The target is the flagellar protein FlbD from Bacillota.

Target sequence: MILVTALNGKPFYLNPTLIYRIEEMPDTLITLTDGKTLVVTEAAQEVAQRVIEYHTVIHSNQVKT

Starting minibinder sequence: HNHANSPGGKAVQKELRKTEKPLNKVVDPILGFYDLFLKVRAAYEASGGDPKLKQMMKDIIKIIRALRKIQDKILAVVKALEAMLQ

Modelled complex:
């Protein structure tokens, strides 16, 4: 789960595996795999970085070496 | 003791919640213009780059930016009220 903020200022958790794409227009528009769209206040690069960090933590906990 | 998160604290939180209705009245149109933008962009791509549709996309972004400025002013008022409660 990653933490993001709706346009009304309320934070919510998003399952990053549901993200189809992230665009900046000029708010960050997140398109989900089901076609639903969300608008968040974080910059697109920040959202993408949080997704990267989420996957990095999961891989570190599941590394077979 | 009627300290911290007492009935008075809940009453103040209830009043702050009432400021969400003006925010939603600005946020809901912004979300609607993002939805419109996506539909116009799909038409623009389907048309092979119709410059009238591209101009409409630019105009929708200008409207969104203007509404976001209004929202920012509303948020500044809400934050000032929250600071007064500390």
């Amino acid at each position: 789960m990653i933490l993001v903020t709706a346009l009304n200022g309320k934070p919510f958790y998003l399952n990053p595996t549901l993200i189809y794409r992230i665009e900046e227009m000029p708010d960050t528009l997140i398109t989900l795999t089901d076609g639903k769209t969300l608008v968040v206040t974080e910059a697109a690069q920040e959202v993408a970085q949080r997704v990267i960090e989420y996957h990095t933590v999961i891989h570190s906990n599941q590394v077979k070496t | 003791h009627n300290h911290a998160n007492s009935p008075g604290g809940k009453a103040v939180q209830k009043e702050l919640r009432k400021t969400e209705k003006p925010l939603n009245k600005v946020v809901d149109p912004i979300l609607g213009f993002y939805d419109l933008f996506l539909k116009v962009r799909a038409a623009y791509e389907a048309s092979g780059g119709d410059p009238k549709l591209k101009q409409m996309m630019k105009d929708i972004i200008k409207i969104i930016r203007a509404l976001r400025k209004i929202q920012d002013k509303i948020l500044a008022v809400v934050k000032a009220l929250e600071a007064m409660l500390q």

All structures and binding effects described here were predicted by computation, and none was measured in a laboratory.

The first variant carried K79R, in the binder's second helix, where the lysine had no lasting contact with the target. It was predicted to bind about as strongly as the parent sequence, meaning the best design so far, and was set aside. The arginine found no partner either, so the replacement probably just exchanged one positive charge for another away from the interface.

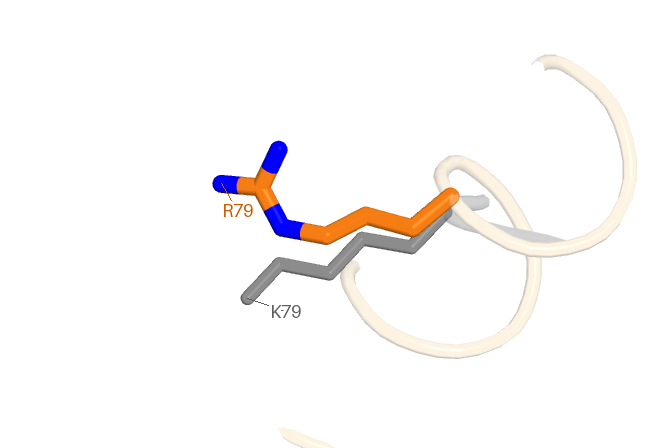
K79R, with the old binder laid onto the new pose, the old side chain gray and the new one orange; target residues, blue in close-ups, are too distant to appear here. In every panel, a dashed line is a polar contact in that particular model; the discussion ignores those that don't recur across predictions.

Next came E20Q, in the first helix, at a glutamate that only grazed the target's K10. With this replacement, the binder ranked alongside the parent sequence in predicted binding, and E20 stayed. The glutamine made no steady contact, which suggests that the glancing approach of opposite charges had been worth little.

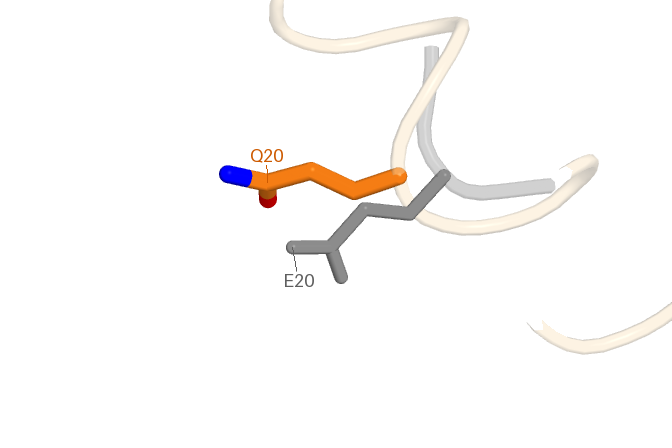
E20Q, with the old binder superimposed on the new pose and no target residue near enough to draw.

R41F replaced a first-helix arginine that formed a salt bridge with the target's E23 while lying near the like charge of the target's R21. The replacement made predicted binding far worse and was rejected. The variant could not be placed on the target with confidence. Phenylalanine removed both the possible repulsion and the salt bridge, and the bridge apparently mattered much more.

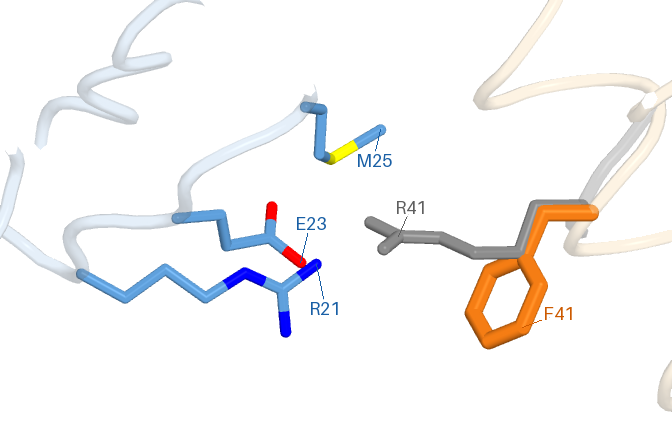
R41F, with the variant laid onto the earlier design's pose beside target residues R21, E23 and M25.

L31I changed a first-helix leucine that rested against the target's V39. With isoleucine in place, modelled binding was about the same, so the leucine was retained. The new side chain also met V39, and the binder's Y34 gained contact with the target's L29. This hydrophobic spot seemed to accept either branching pattern.

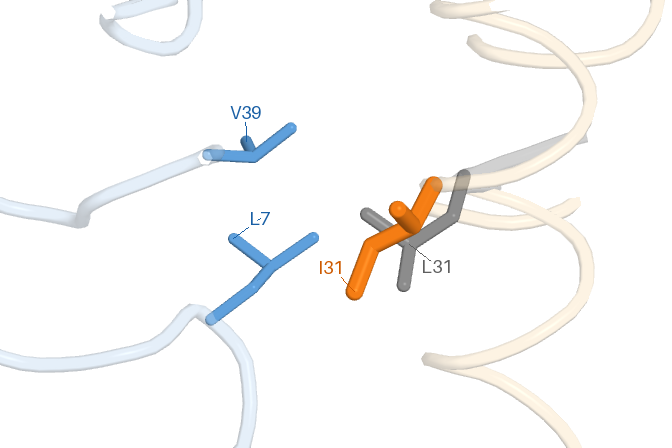
L31I, shown with target residues L7 and V39.

One variant combined I30L and Y34N in the first helix. The isoleucine had leaned on the target's L7. The tyrosine had lain against the target's M25, D27 and V39, with hydrogen bonds to the backbone of M25 and D27 and another to D27 itself. This variant was predicted to bind less strongly than the parent sequence and was dropped. No reliable pose emerged. Asparagine is probably too short to span the tyrosine's contacts, although its effect could not be separated from that of I30L.

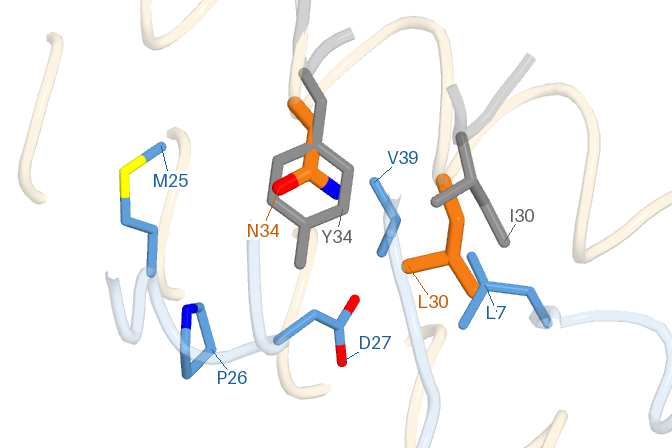
Y34N and I30L, shown with target residues L7, M25, P26, D27 and V39.

D35T replaced a first-helix aspartate that brushed the target's T37. The computed ranking put this binder level with the parent sequence, which stayed unchanged. Threonine made no persistent contact, so neither the charge nor that light touch appeared to contribute much.

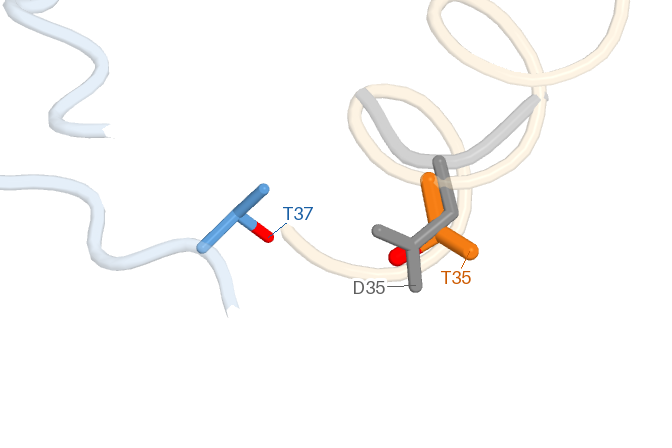
D35T, shown with target residue T37.

R41Y put tyrosine in place of the binder arginine that paired with the target's E23 near the target's R21. It made the expected binding much worse and was discarded. The model offered no trustworthy pose. Tyrosine can form hydrogen bonds, but like phenylalanine it is rigid and uncharged, so both results pointed to a need for a flexible, positive side chain here.

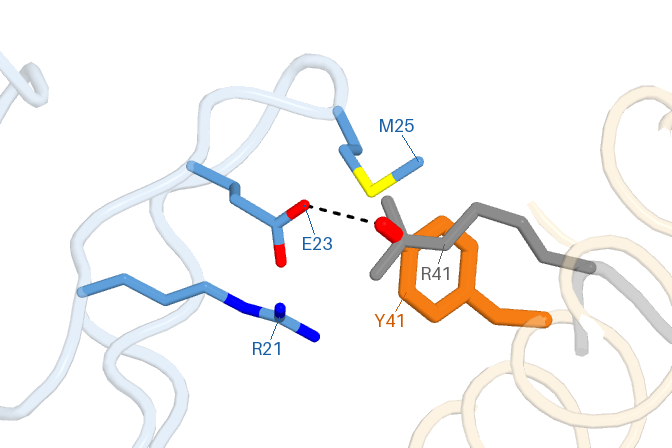
R41Y, shown with target residues R21, E23 and M25.

In the second helix, I61M altered an isoleucine that only skimmed the target's M25 and P26. With methionine there, the binder was predicted to hold the target about equally well, and I61 was kept. The methionine just reached M25, while the binder's L31 and Y34 picked up contacts with the target's L7 and L29, respectively. These additions were apparently too minor to matter.

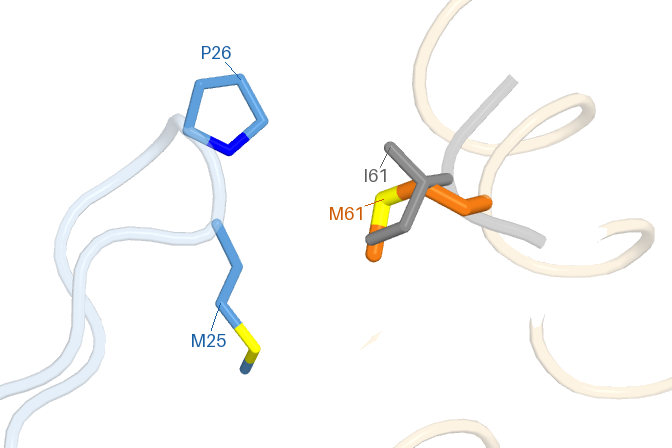
I61M, shown with target residues M25 and P26.

Q71H replaced a second-helix glutamine that hydrogen-bonded to the backbone of the target's L7. In the predictions, the variant seemed to bind about as strongly as the parent sequence, and it was not adopted. Histidine scarcely touched L7, but the binder's Y34 gained contact with the target's L29, and the binder's D35 formed a hydrogen bond to the target's T37. Either these offset the lost bond, or that bond had contributed little.

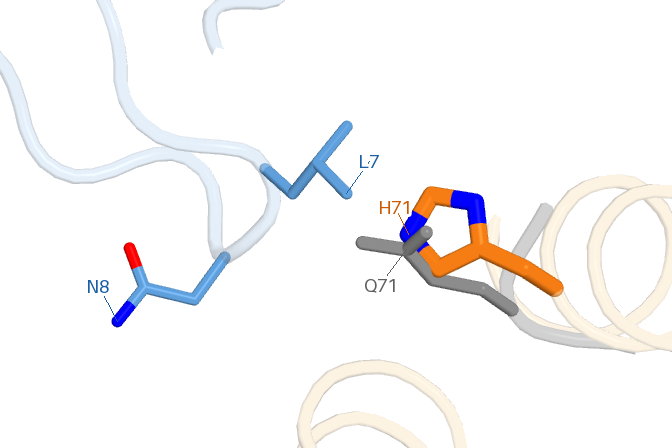
Q71H, shown with target residues L7 and N8.

L23Y enlarged a first-helix residue that had no stable contact with the target. The resulting binder ranked beside the parent sequence in predicted affinity, so L23 remained. The tyrosine hydrogen-bonded to the backbone of the target's L7 and lay against the target's N8. New contacts need not bring a net gain, and these may only have repaid the cost of displacing water from polar groups.

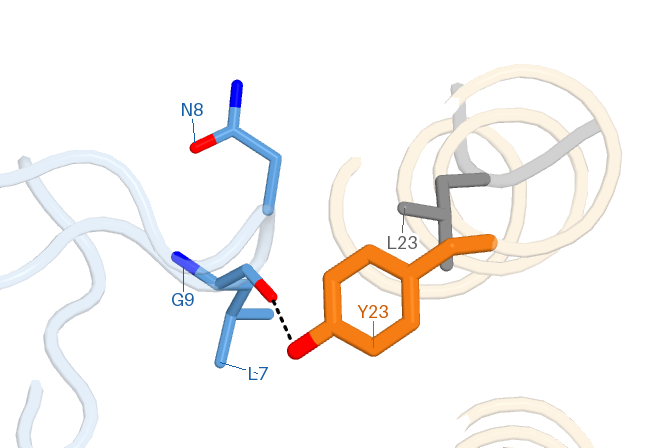
L23Y, shown with target residues L7, N8 and G9.

Q71L exchanged the binder glutamine that bonded to the backbone of the target's L7 for a nonpolar residue. This improved predicted binding, and the variant became the parent sequence. The new leucine packed against L7. Covering that hydrophobic side chain was plausibly worth more than the glutamine's hydrogen bond, for which water could compete.

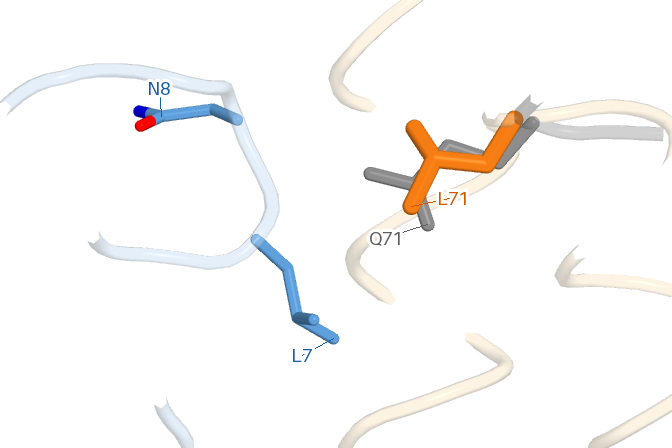
Q71L, shown with target residues L7 and N8.

I30W and L71V together changed two binder residues, one on each helix, that both touched the target's L7. With the pair in place, modelled binding was far worse, and neither replacement was carried forward. No dependable pose was found. Tryptophan may have crowded the space around L7, and the shorter valine may have fallen out of reach, but the variant could not distinguish these possibilities.

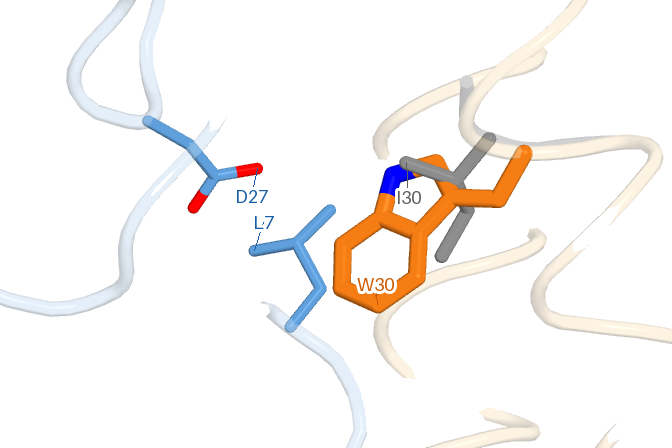
I30W, shown with target residues L7 and D27.

R65I and L71R were paired in the second helix, where the arginine had rested on the target's P26 and the leucine on the target's L7. This variant was predicted to bind more strongly than the parent sequence and took its place. I65 kept the contact with P26, and R71 formed a salt bridge with the target's D27. The binder's L31 also reached the target's L7, and the binder's R68 reached P26. Isoleucine suits a nonpolar proline ring and arginine suits an aspartate, so either replacement, or both, could have supplied the gain.

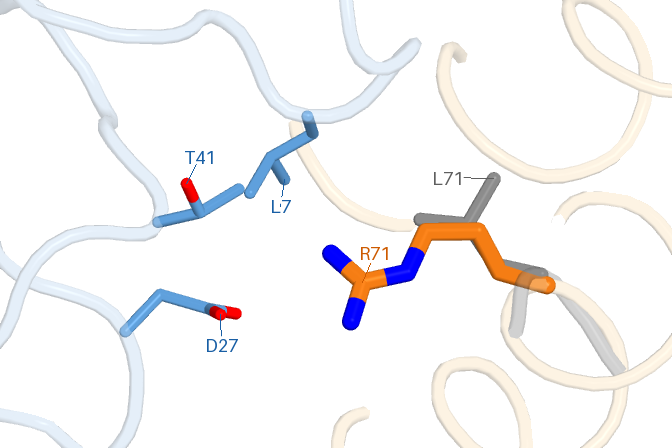
L71R, shown with target residues L7, D27 and T41.

R71W then replaced the binder arginine that bridged to the target's D27. The binder ranked far below the parent sequence in computed affinity, so R71 stayed. Tryptophan hydrogen-bonded to the backbone of the target's L7 and touched the target's N8, but the salt bridge was gone. So were the contacts of binder L23 with target N8 and of binder R68 with target P26. Since smaller uncharged residues had been tolerated here, the bulky ring probably did harm beyond removing the charge.

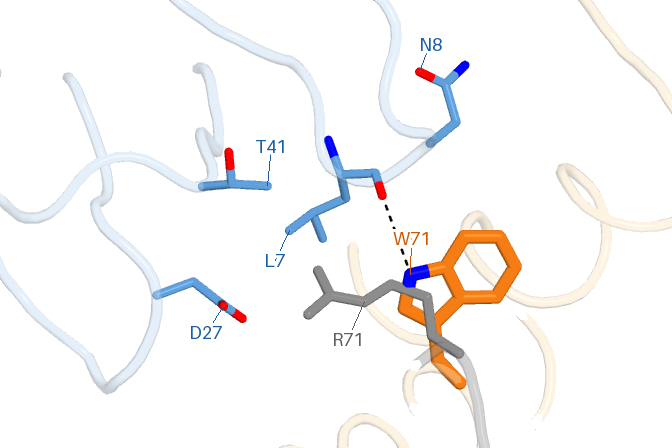
R71W, shown with target residues L7, N8, D27 and T41.

D72N neutralized a second-helix aspartate with no regular partner on the target. It made no appreciable difference to predicted binding and was not kept. The asparagine likewise stayed clear of the target. The neighbouring binder residue R71 gained contact with the target's L7, apparently to little effect.

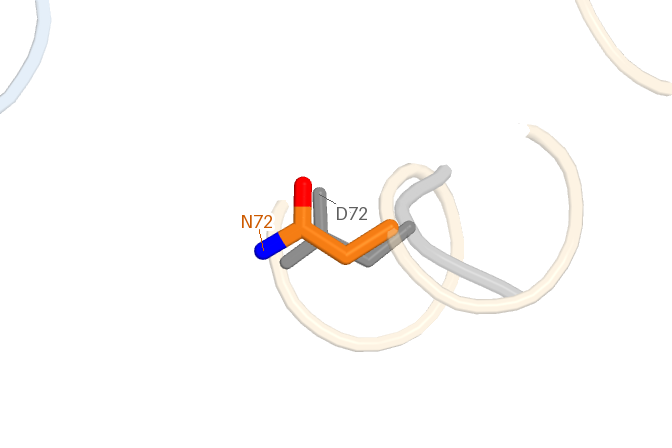
D72N, with no target residue close enough to show.

Another variant joined Y34F with I65L. The binder's tyrosine had packed against the target's M25, D27 and V39 and hydrogen-bonded to the first two, while the isoleucine had touched the target's P26. With both replacements, the binder was expected to bind far more weakly, and it was rejected. F34 kept the packing but made none of the hydrogen bonds. L65 still met P26, although the binder's R68 no longer did. Loss of the tyrosine hydroxyl was the likeliest cause, but I65L may have shared the responsibility.

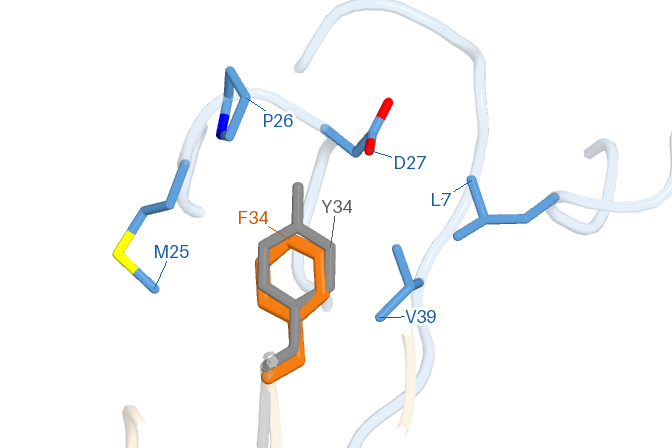
Y34F, shown with target residues L7, M25, P26, D27 and V39.

P29V replaced a first-helix proline that made no sustained contact with the target. The variant was predicted to bind more strongly and became the new parent sequence. Valine did not engage the target either, but the binder's N24 gained a hydrogen bond to the target's N8. The binder's R71 also traded its salt bridge with the target's D27 for a hydrogen bond to the backbone of the target's L7. Proline interrupts the backbone hydrogen bonding of a helix, so its removal may have steadied the helix or repositioned the residues facing the target.

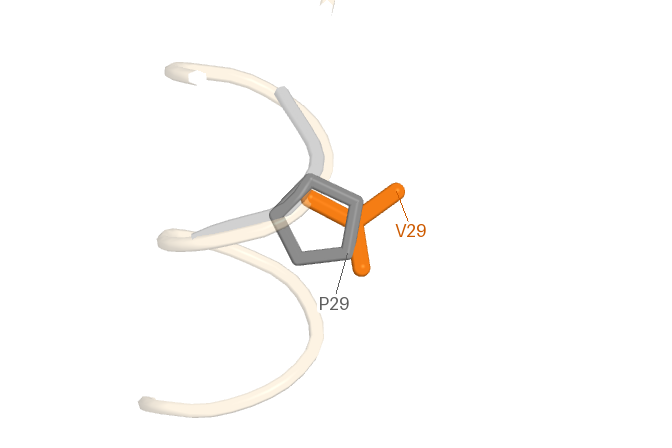
P29V, with no target residue within drawing distance.

E45K reversed the charge of a first-helix residue that had no consistent contact with the target. The predictions ranked this binder alongside the parent sequence, and E45 was retained. Lysine also went unpaired, suggesting that charge mattered little at this position.

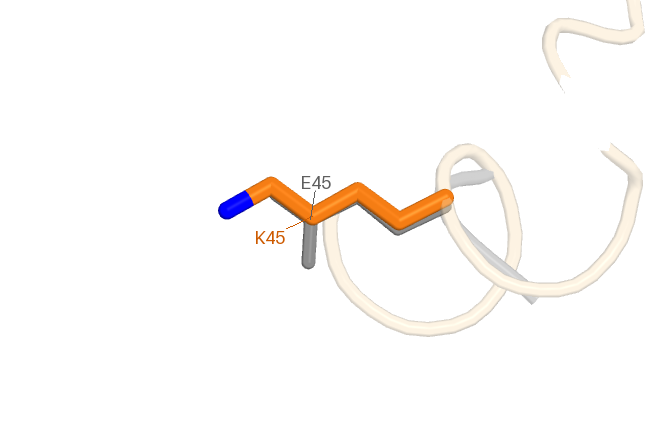
E45K, with no target residue near enough to appear.

D72N was tried again, now in the binder carrying V29, where the aspartate still lacked a steady target contact. With asparagine in place, predicted binding was essentially the same, and the parent sequence stood. As before, N72 had no partner and the binder's R71 gained contact with the target's L7, which again seemed to add little.

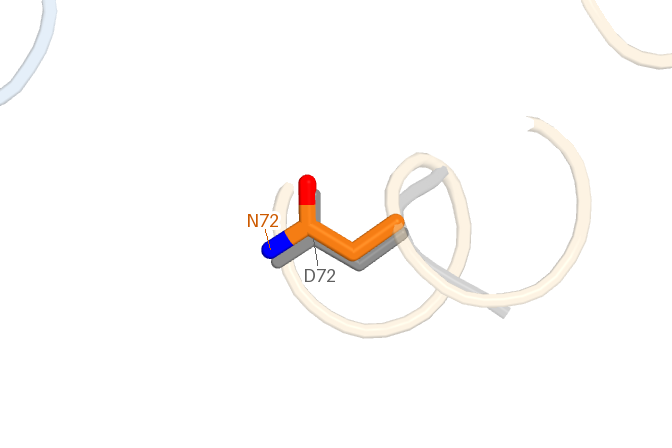
D72N in the binder carrying V29, with no target residue close enough to draw.

The best design overall carried P29V, R65I and Q71R, the last reached by way of leucine. It was predicted to bind far better than the starting design, and its interface was modelled with confidence.

Final sequence: HNHANSPGGKAVQKELRKTEKPLNKVVDVILGFYDLFLKVRAAYEASGGDPKLKQMMKDIIKIIIALRKIRDKILAVVKALEAMLQ

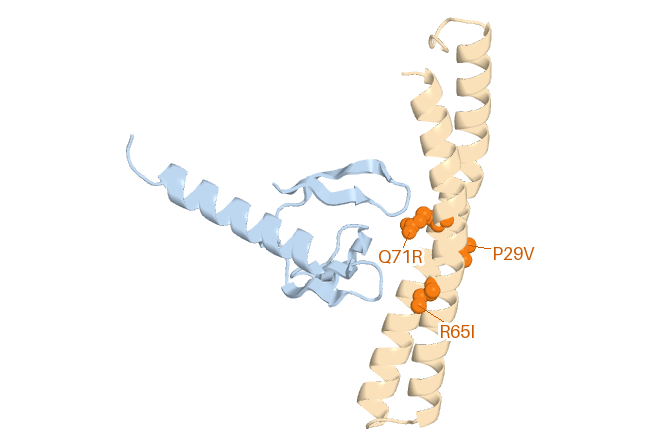
The whole final complex, with the target pale blue, the binder pale orange and the side chains that differ from the start as orange spheres.

Taken together, the predictions favored a binder whose two helices covered the target's L7–N8 and M25–D27 loops and the nearby strands. On the binder's first helix, they favored tyrosine at position 34, offering both a ring for packing and a hydroxyl for the target's M25–D27 loop, and arginine at position 41, opposite the target's E23. Nonpolar binder residues surrounded these, with V27 and I30 on the target's L7, L31 on its V39, F37 on its M25 and L38 on its L29. Isoleucine served equally well at position 31, while positions 27, 37 and 38 were never varied. Valine was preferred to proline at position 29, probably for the sake of the helix, and the binder's L23 and N24 met the target's N8.

On the binder's second helix, the favored arrangement placed I61 on the target's M25, I65 on its P26 and R68 in a salt bridge with its D27. Position 71, beside the target's L7, did well with leucine, and better with arginine when I65 accompanied it.

The predictions argued against phenylalanine or tyrosine at binder position 41 and tryptophan at position 71. They also disfavored I30W combined with L71V, and both paired replacements that removed Y34. Changes at binder positions 20, 35, 45, 72 and 79, on or beyond the edge of the interface, left predicted binding about where it had been.